Student: The target is TrmB, a transcriptional regulator, or possibly one domain of it, and the binder is a nanobody. Both are numbered sequentially, with no antibody numbering scheme.

The target sequence is MIDFACKEFEIDAVVKCSLNLTRADLQILKYFIENDEKYHTAENISTSLNFDLSTAQKTVKKLHEKQILIRLQSNLDGGGYVFVYKVKSKKEIKDIIMSTVQSWIRRLENELEIWADDK

The starting nanobody is QVQLAETGGGLVQPGGARTLSCAASESISGLLIGGWYRQAPGKPRELVAEIFLDNEIAYGDSLKGRFTISRDNAANTVNLQMNNLAPEDTALYYCNAHEPEEGKVDDYWGQGTQVTVSS

In silico complex, binder last:
């Protein structure tokens, strides 16, 4: 119990763990945060960070599903469309992380209560 | 190439109101997002509000309720109504727009207009 509480809170590890991110996901999220005024395509991310396009596409989909990224559809000249993504604020990301951790704490408390009562 | 020009800055008394206007050199009906950012001295630039092509609006974290963004396609402007201004709202206010192109998103900024709220 105390060993967990004594560990250093390193923000990258907290974000990665609480959002269930891979190393690549975290790198891409940090790039979005460092460029929080810009919209990006998955192709932009792939090129900028030298990831396979499929990796960039999986990550932006995942981050959007977790409500970390705003996604918009834009129509292209000549037909078709593209999705563009932008990160929400750090405050919004903090709220999502806190909600996730609080939900986990509530589940942990329930499981420990059941376990403690089991004879 | 899109050029953006901000107007409406100046000195304002606490509790006052002010409207900023952003005029675009090309039609804003084709731009992805028209928005406003601000930067106070010694602080990073932050989102105030954005209005999307479908007229959905995103506000910055602490600004909801006091500030309203609107689009006037006939006047080719994106306007920011600011109410109940406080000294904390003193900043250089920037107009911003995004335009998706083939494989990229072009980013346009105005030069900024100063709003100063007397303390």
């Amino acid at each position: 119990m105390i060993d967990f509480a004594c560990k250093e809170f390193e923000i990258d590890a907290v974000v990665k763990c609480s959002l269930n991110l891979t190393r690549a996901d975290l790198q891409i999220l940090k790039y979005f945060i460092e460029n929080d005024e810009k919209y990006h395509t998955a192709e932009n991310i792939s090129t900028s960070l030298n990831f396979d396009l499929s990796t960039a596409q999986k990550t932006v989909k995942k981050l959007h599903e977790k409500q970390i990224l705003i996604r918009l559809q834009s129509n292209l000249d000549g037909g078709g469309y593209v999705f563009v993504y932008k990160v929400k604020s750090k405050k919004e990301i903090k709220d999502i992380i806190m909600s996730t951790v609080q939900s986990w704490i509530r589940r942990l408390e329930n499981e420990l209560e059941i376990w403690a009562d089991d004879k | 190439q899109v050029q953006l020009a901000e107007t409406g800055g100046g000195l304002v008394q606490p509790g006052g109101a002010r409207t900023l206007s952003c005029a675009a050199s090309e039609s804003i009906s084709g731009l992805l997002i028209g928005g406003w950012y601000r930067q106070a001295p010694g602080k990073p630039r932050e989102l105030v509000a954005e209005i999307f092509l479908d007229n959905e609006i995103a506000y910055g974290d602490s600004l909801k309720g006091r500030f309203t963004i609107s689009r006037d396609n006939a006047a080719n402007t994106v306007n920011l109504q600011m109410n109940n201004l406080a000294p904390e709202d003193t900043a250089l206010y920037y107009c911003n727009a995004h335009e998706p192109e083939e494989g990229k998103v072009d980013d346009y900024w105005g030069q900024g207009t100063q709003v100063t709220v007397s303390s």

Where do they meet?

Tutor: The site includes target loop residues E37, K38 and Y39 and strand residues L72, S74 and K86. The nanobody approaches with its CDR loops and part of its framework. Every structure and binding effect here is computed, and none is measured.

Student: Is the nanobody mutation A58I expected to enhance or reduce affinity?

Tutor: It is expected to enhance it. In CDR2, A58 has no steady target contact, whereas isoleucine reaches target I70, plausibly burying more nonpolar surface. This candidate becomes the working design.

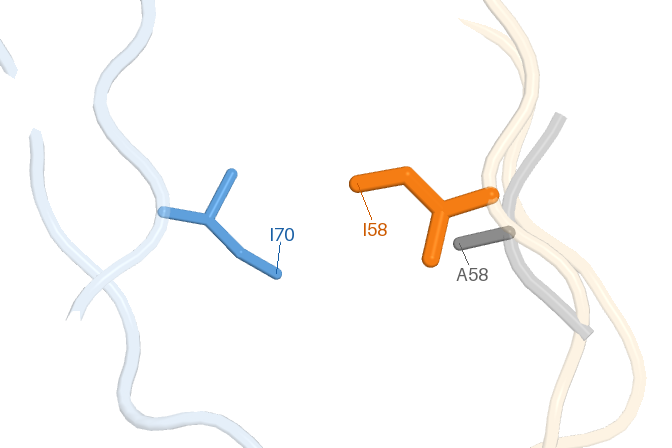
A58I beside target I70, with the old side chain gray, the new one orange and target residues blue. Dashes in these pictures mark polar contacts in a single prediction; a bond that most other predictions lack is treated as absent in the text.

Student: What's the likely effect of V105I?

Tutor: Likely a large loss in binding. V105, in CDR3, nestles against target Y39, H40 and V84, and with isoleucine no reliable complex emerges. Perhaps the space cannot take another carbon. Valine stays.

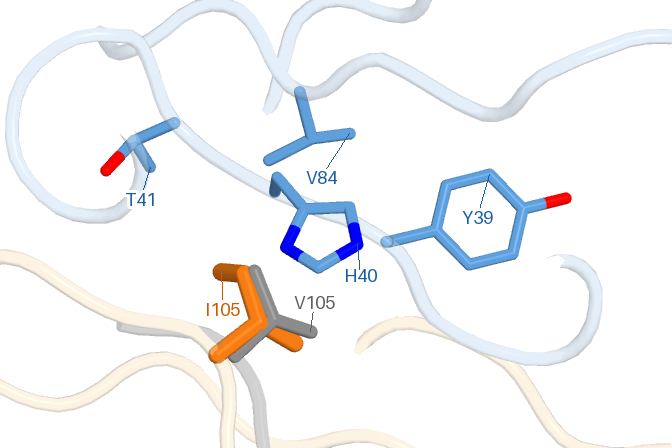
V105I with target Y39, H40, T41 and V84.

Student: Does the E50I candidate bind less well than the working design?

Tutor: Yes, far less well, by prediction. E50, in CDR2, rests against target Y39, hydrogen-bonds to it and forms a salt bridge with target K86. Isoleucine can make neither polar interaction, and the binder's placement becomes uncertain.

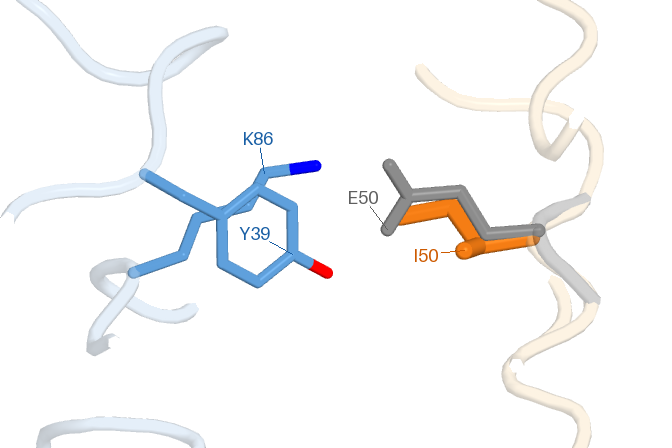
E50I laid onto the earlier design's pose, with target Y39 and K86.

Student: Characterise the effect of E50Q on binding.

Tutor: Strongly unfavourable in the model, with no dependable binding arrangement. Glutamine keeps glutamate's length and can hydrogen-bond, which suggests that the negative charge facing target K86 matters. Glutamate stays.

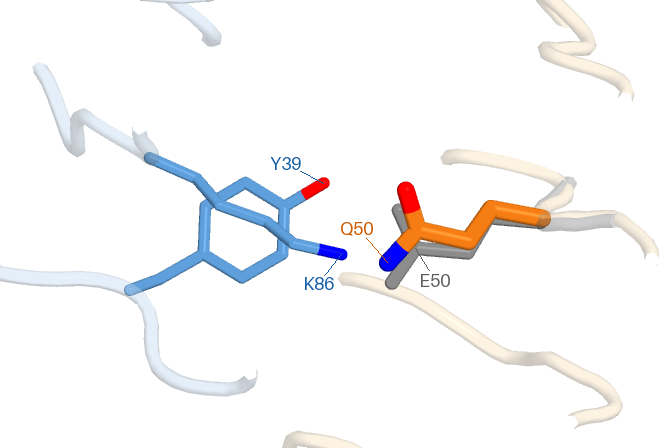
E50Q laid onto the earlier design's pose, with target Y39 and K86.

Student: What would you expect F52L to do to binding strength, if anything?

Tutor: Probably weaken it greatly. F52, in CDR2, lies against target L72, and with leucine the complex is unresolved. The smaller side chain may cover too little surface in this particular design, so the candidate is dropped.

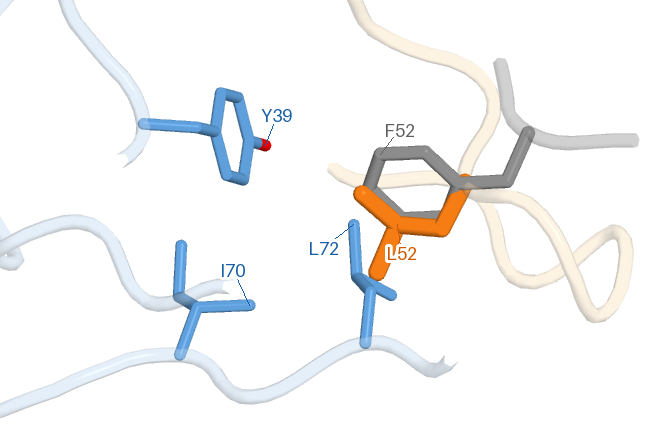
F52L laid onto the earlier design's pose, with target Y39, I70 and L72.

Student: Does P100L reduce affinity?

Tutor: No, predicted affinity increases. This CDR3 position trades proline's contact with target S74 for leucine's with target V82, a nonpolar pairing that may fit better. Binder G103 loses a backbone hydrogen bond to target N44, and binder V105 leaves target H40, but P100L still joins the working design.

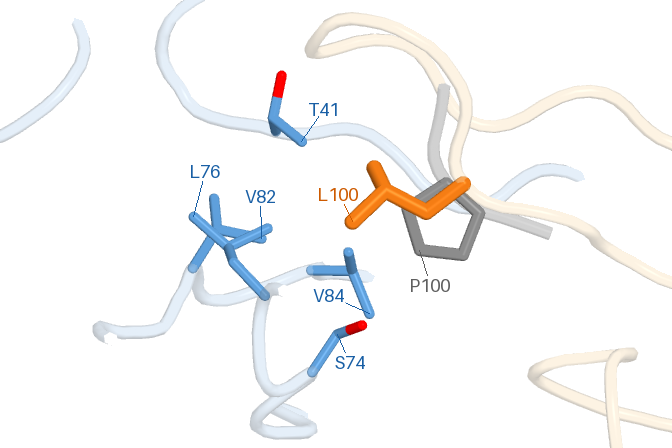
P100L with target T41, S74, L76, V82 and V84.

Student: Is E50D+V105R expected to enhance or reduce affinity?

Tutor: It is expected to reduce it sharply. The nanobody docks differently: D50 pairs with target R106 instead of Y39 and K86, while R105 gives up valine's contacts with target Y39 and V84 and finds no steady partner. Either mutation could be responsible, and neither is kept.

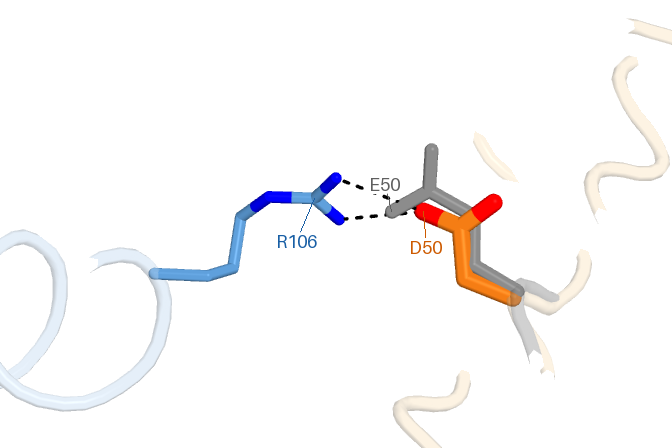
E50D with target R106, the old binder laid onto the new pose.

Student: What's the likely effect of L100G?

Tutor: Likely a large loss, with no trustworthy complex. Glycine removes the side chain touching target V82 and may also make CDR3 floppier than leucine or proline does. Leucine stays.

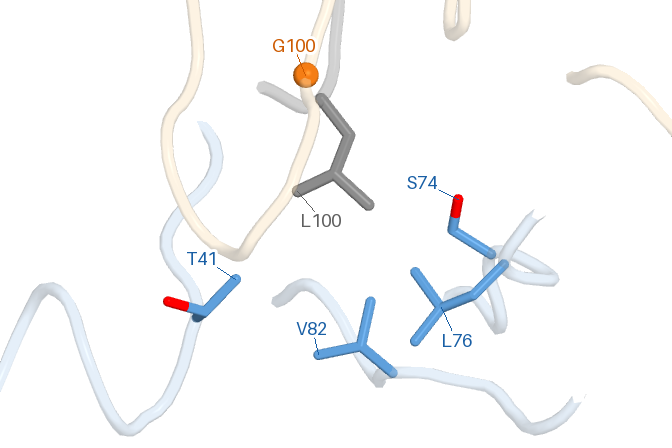
L100G laid onto the earlier design's pose, with target T41, S74, L76 and V82.

Student: Does the D54N candidate bind less well than the working design?

Tutor: No, it is predicted to bind about as well. Neither residue at this CDR2 position steadily touches the target, which may be why removing the charge matters little. D54 remains.

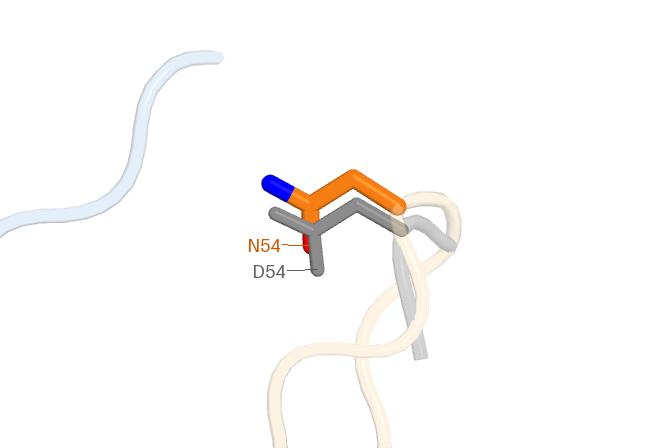
D54N, with no target residue close enough to be drawn.

Student: Characterise the effect of E50S.

Tutor: Strongly unfavourable: modelled binding suffers badly. Short, neutral serine only grazes target Y39 and loses the salt bridge to target K86. Binder framework residue Y37 also loses its hydrogen bond to K86, so glutamate seems to support a small polar network. It stays.

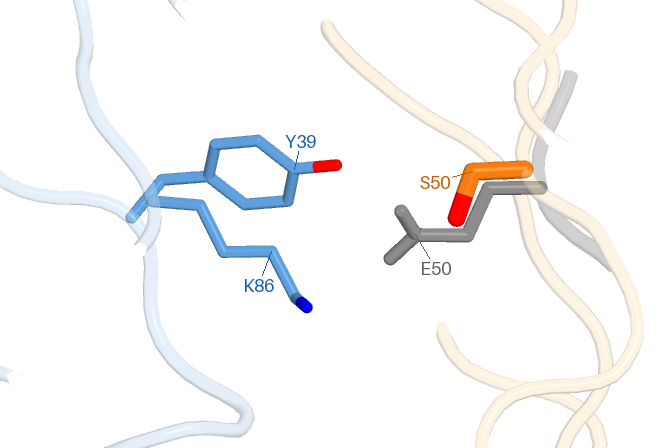
E50S with target Y39 and K86.

Student: What would you expect F52Y+L100W to do?

Tutor: Probably weaken binding greatly. In the working design, F52 touches target Y39 and L72, and L100 touches target V82. With both enlarged, no convincing complex forms. Crowding is possible, but I cannot assign it to either mutation, and both are dropped.

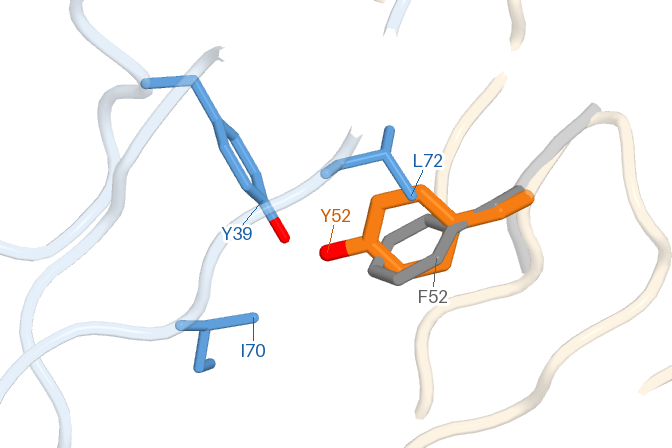
F52Y laid onto the earlier design's pose, with target Y39, I70 and L72.

Student: Does F52L+L53Q reduce affinity?

Tutor: No, computed affinity increases, and both are kept. L52 leaves target Y39 but holds L72, while Q53 brushes target L72 and S74, where L53 has no steady contact. Binder D54 gains contact with target L72, and binder D61 with target K91. Since F52L alone fares badly, context evidently matters, but this candidate also carries L100, so Q53 cannot take sole credit.

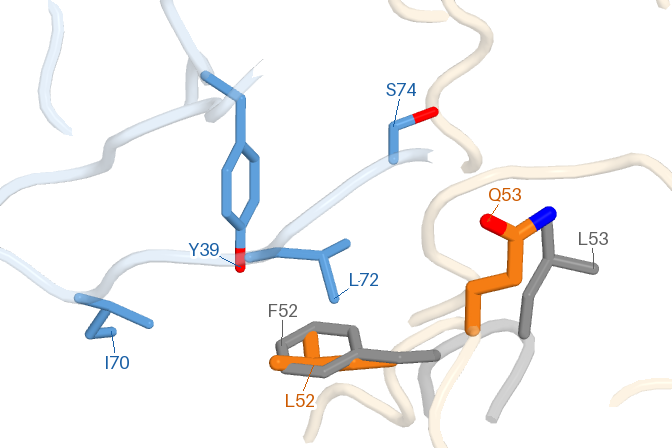
F52L+L53Q with target Y39, I70, L72 and S74.

Student: Is H98Q+G103R expected to enhance or reduce affinity?

Tutor: It is expected to enhance it. Both sit in CDR3. Where H98 leans on target Y39, Q98 hydrogen-bonds to the backbone of target E37 and Y39 and touches K38. R103 keeps glycine's backbone hydrogen bond to target T41, adding contact with target V82 and a salt bridge to target E43.

Elsewhere, binder Y37 gains a hydrogen bond to the target E37 backbone, binder Q53 gains one to target S74, and binder K104 meets target E43. Binder I33 and D54 leave target L72, and binder I58 leaves target I70. The polar gains plausibly outweigh those losses, though each mutation's share is unknown. Both enter the working design.

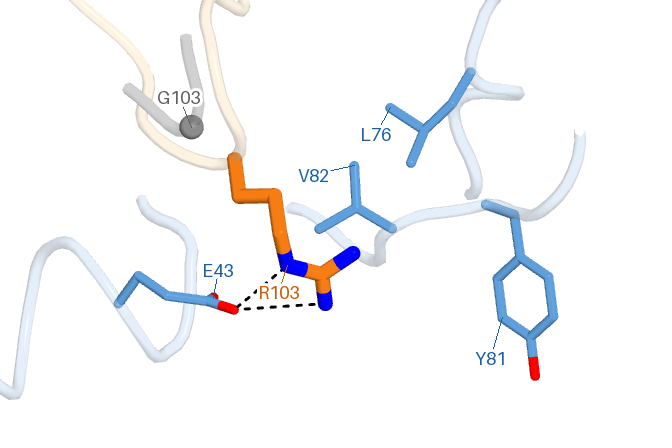
G103R with target E43, L76, Y81 and V82.

Student: What's the likely effect of D107Y?

Tutor: Likely a loss in binding. Tyrosine touches target K38, as this CDR3 aspartate does, but binder V105 loses its packing against that lysine. Giving up a negative charge nearby without gaining new partners may also hurt. Aspartate stays.

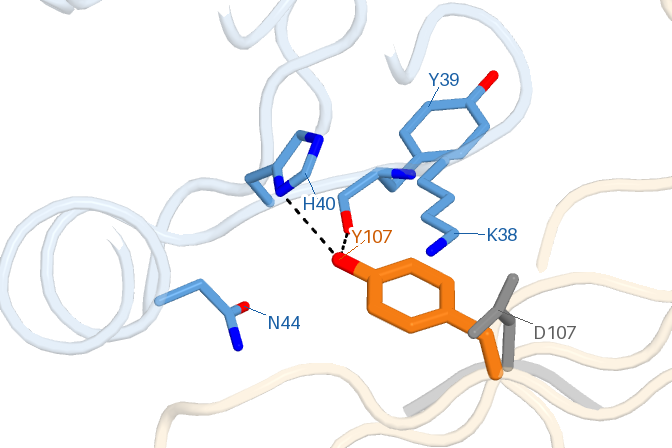
D107Y with target K38, Y39, H40 and N44.

Student: Does the D107W candidate bind less well than the working design?

Tutor: No, about as well, by prediction. Tryptophan keeps target K38, reaches H40 and N44, and hydrogen-bonds to the Y39 backbone. However, binder Q98 and V105 lose their contacts with K38, including a backbone hydrogen bond from V105. Gains and losses seem to cancel, and D107 remains.

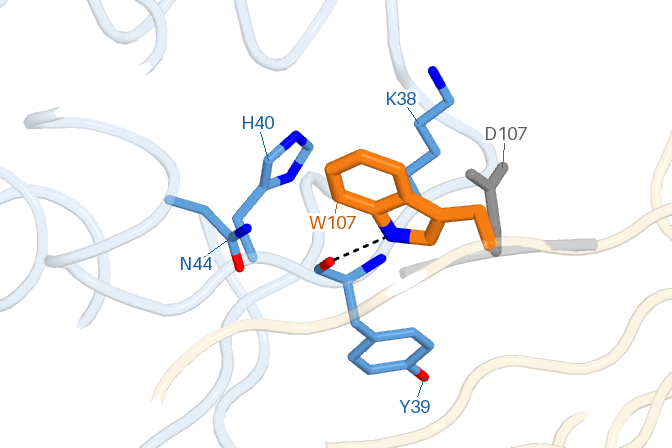
D107W with target K38, Y39, H40 and N44.

Student: Characterise the effect of K104Y.

Tutor: Neutral: predicted binding is essentially unaltered. Both side chains at this CDR3 position lie against target helix residues E43 and N44. Lysine's hydrogen bond to target T47 disappears, apparently at little cost. K104 remains.

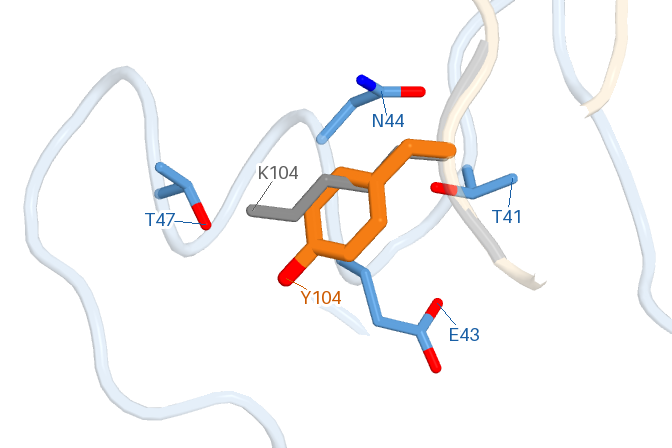
K104Y with target T41, E43, N44 and T47.

Student: Which design is best overall?

Tutor: The one carrying F52L+L53Q+A58I+H98Q+P100L+G103R. It is predicted to bind far better than the start, with a confidently modelled interface.

Its sequence is QVQLAETGGGLVQPGGARTLSCAASESISGLLIGGWYRQAPGKPRELVAEILQDNEIIYGDSLKGRFTISRDNAANTVNLQMNNLAPEDTALYYCNAQELEERKVDDYWGQGTQVTVSS

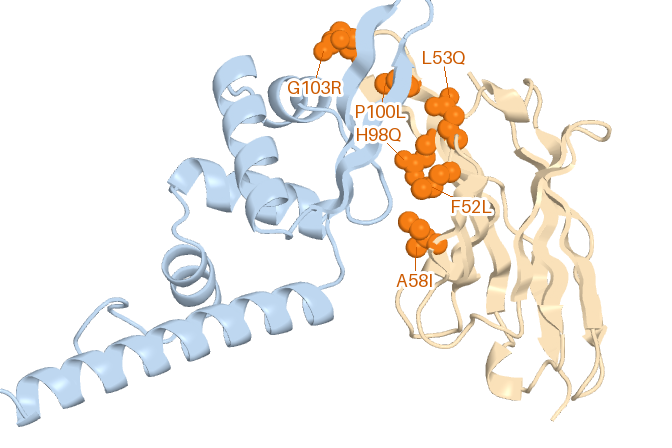
The whole final complex, with the target pale blue, the binder pale orange and side chains that differ from the start as orange spheres.

Student: So what does this target want from a binder?

Tutor: The predictions favour glutamate at binder position 50, facing target Y39 and K86, with framework Y37, R45 and W109 gathered around target E37. They favour modest nonpolar side chains: V105 against target K38 and Y39, L100 against V82, and L52 against L72 when accompanied by Q53 and L100. I58 helps when introduced, although its contact does not persist. The favoured polar additions, as a pair, are Q98 for the target loop's backbone and R103 for target E43.

Binder positions 54 and 104 tolerate the replacements tried, and 107 accepts tryptophan better than tyrosine. The predictions argue against replacing E50, enlarging V105, stripping position 100 to glycine, or enlarging positions 52 and 100 together.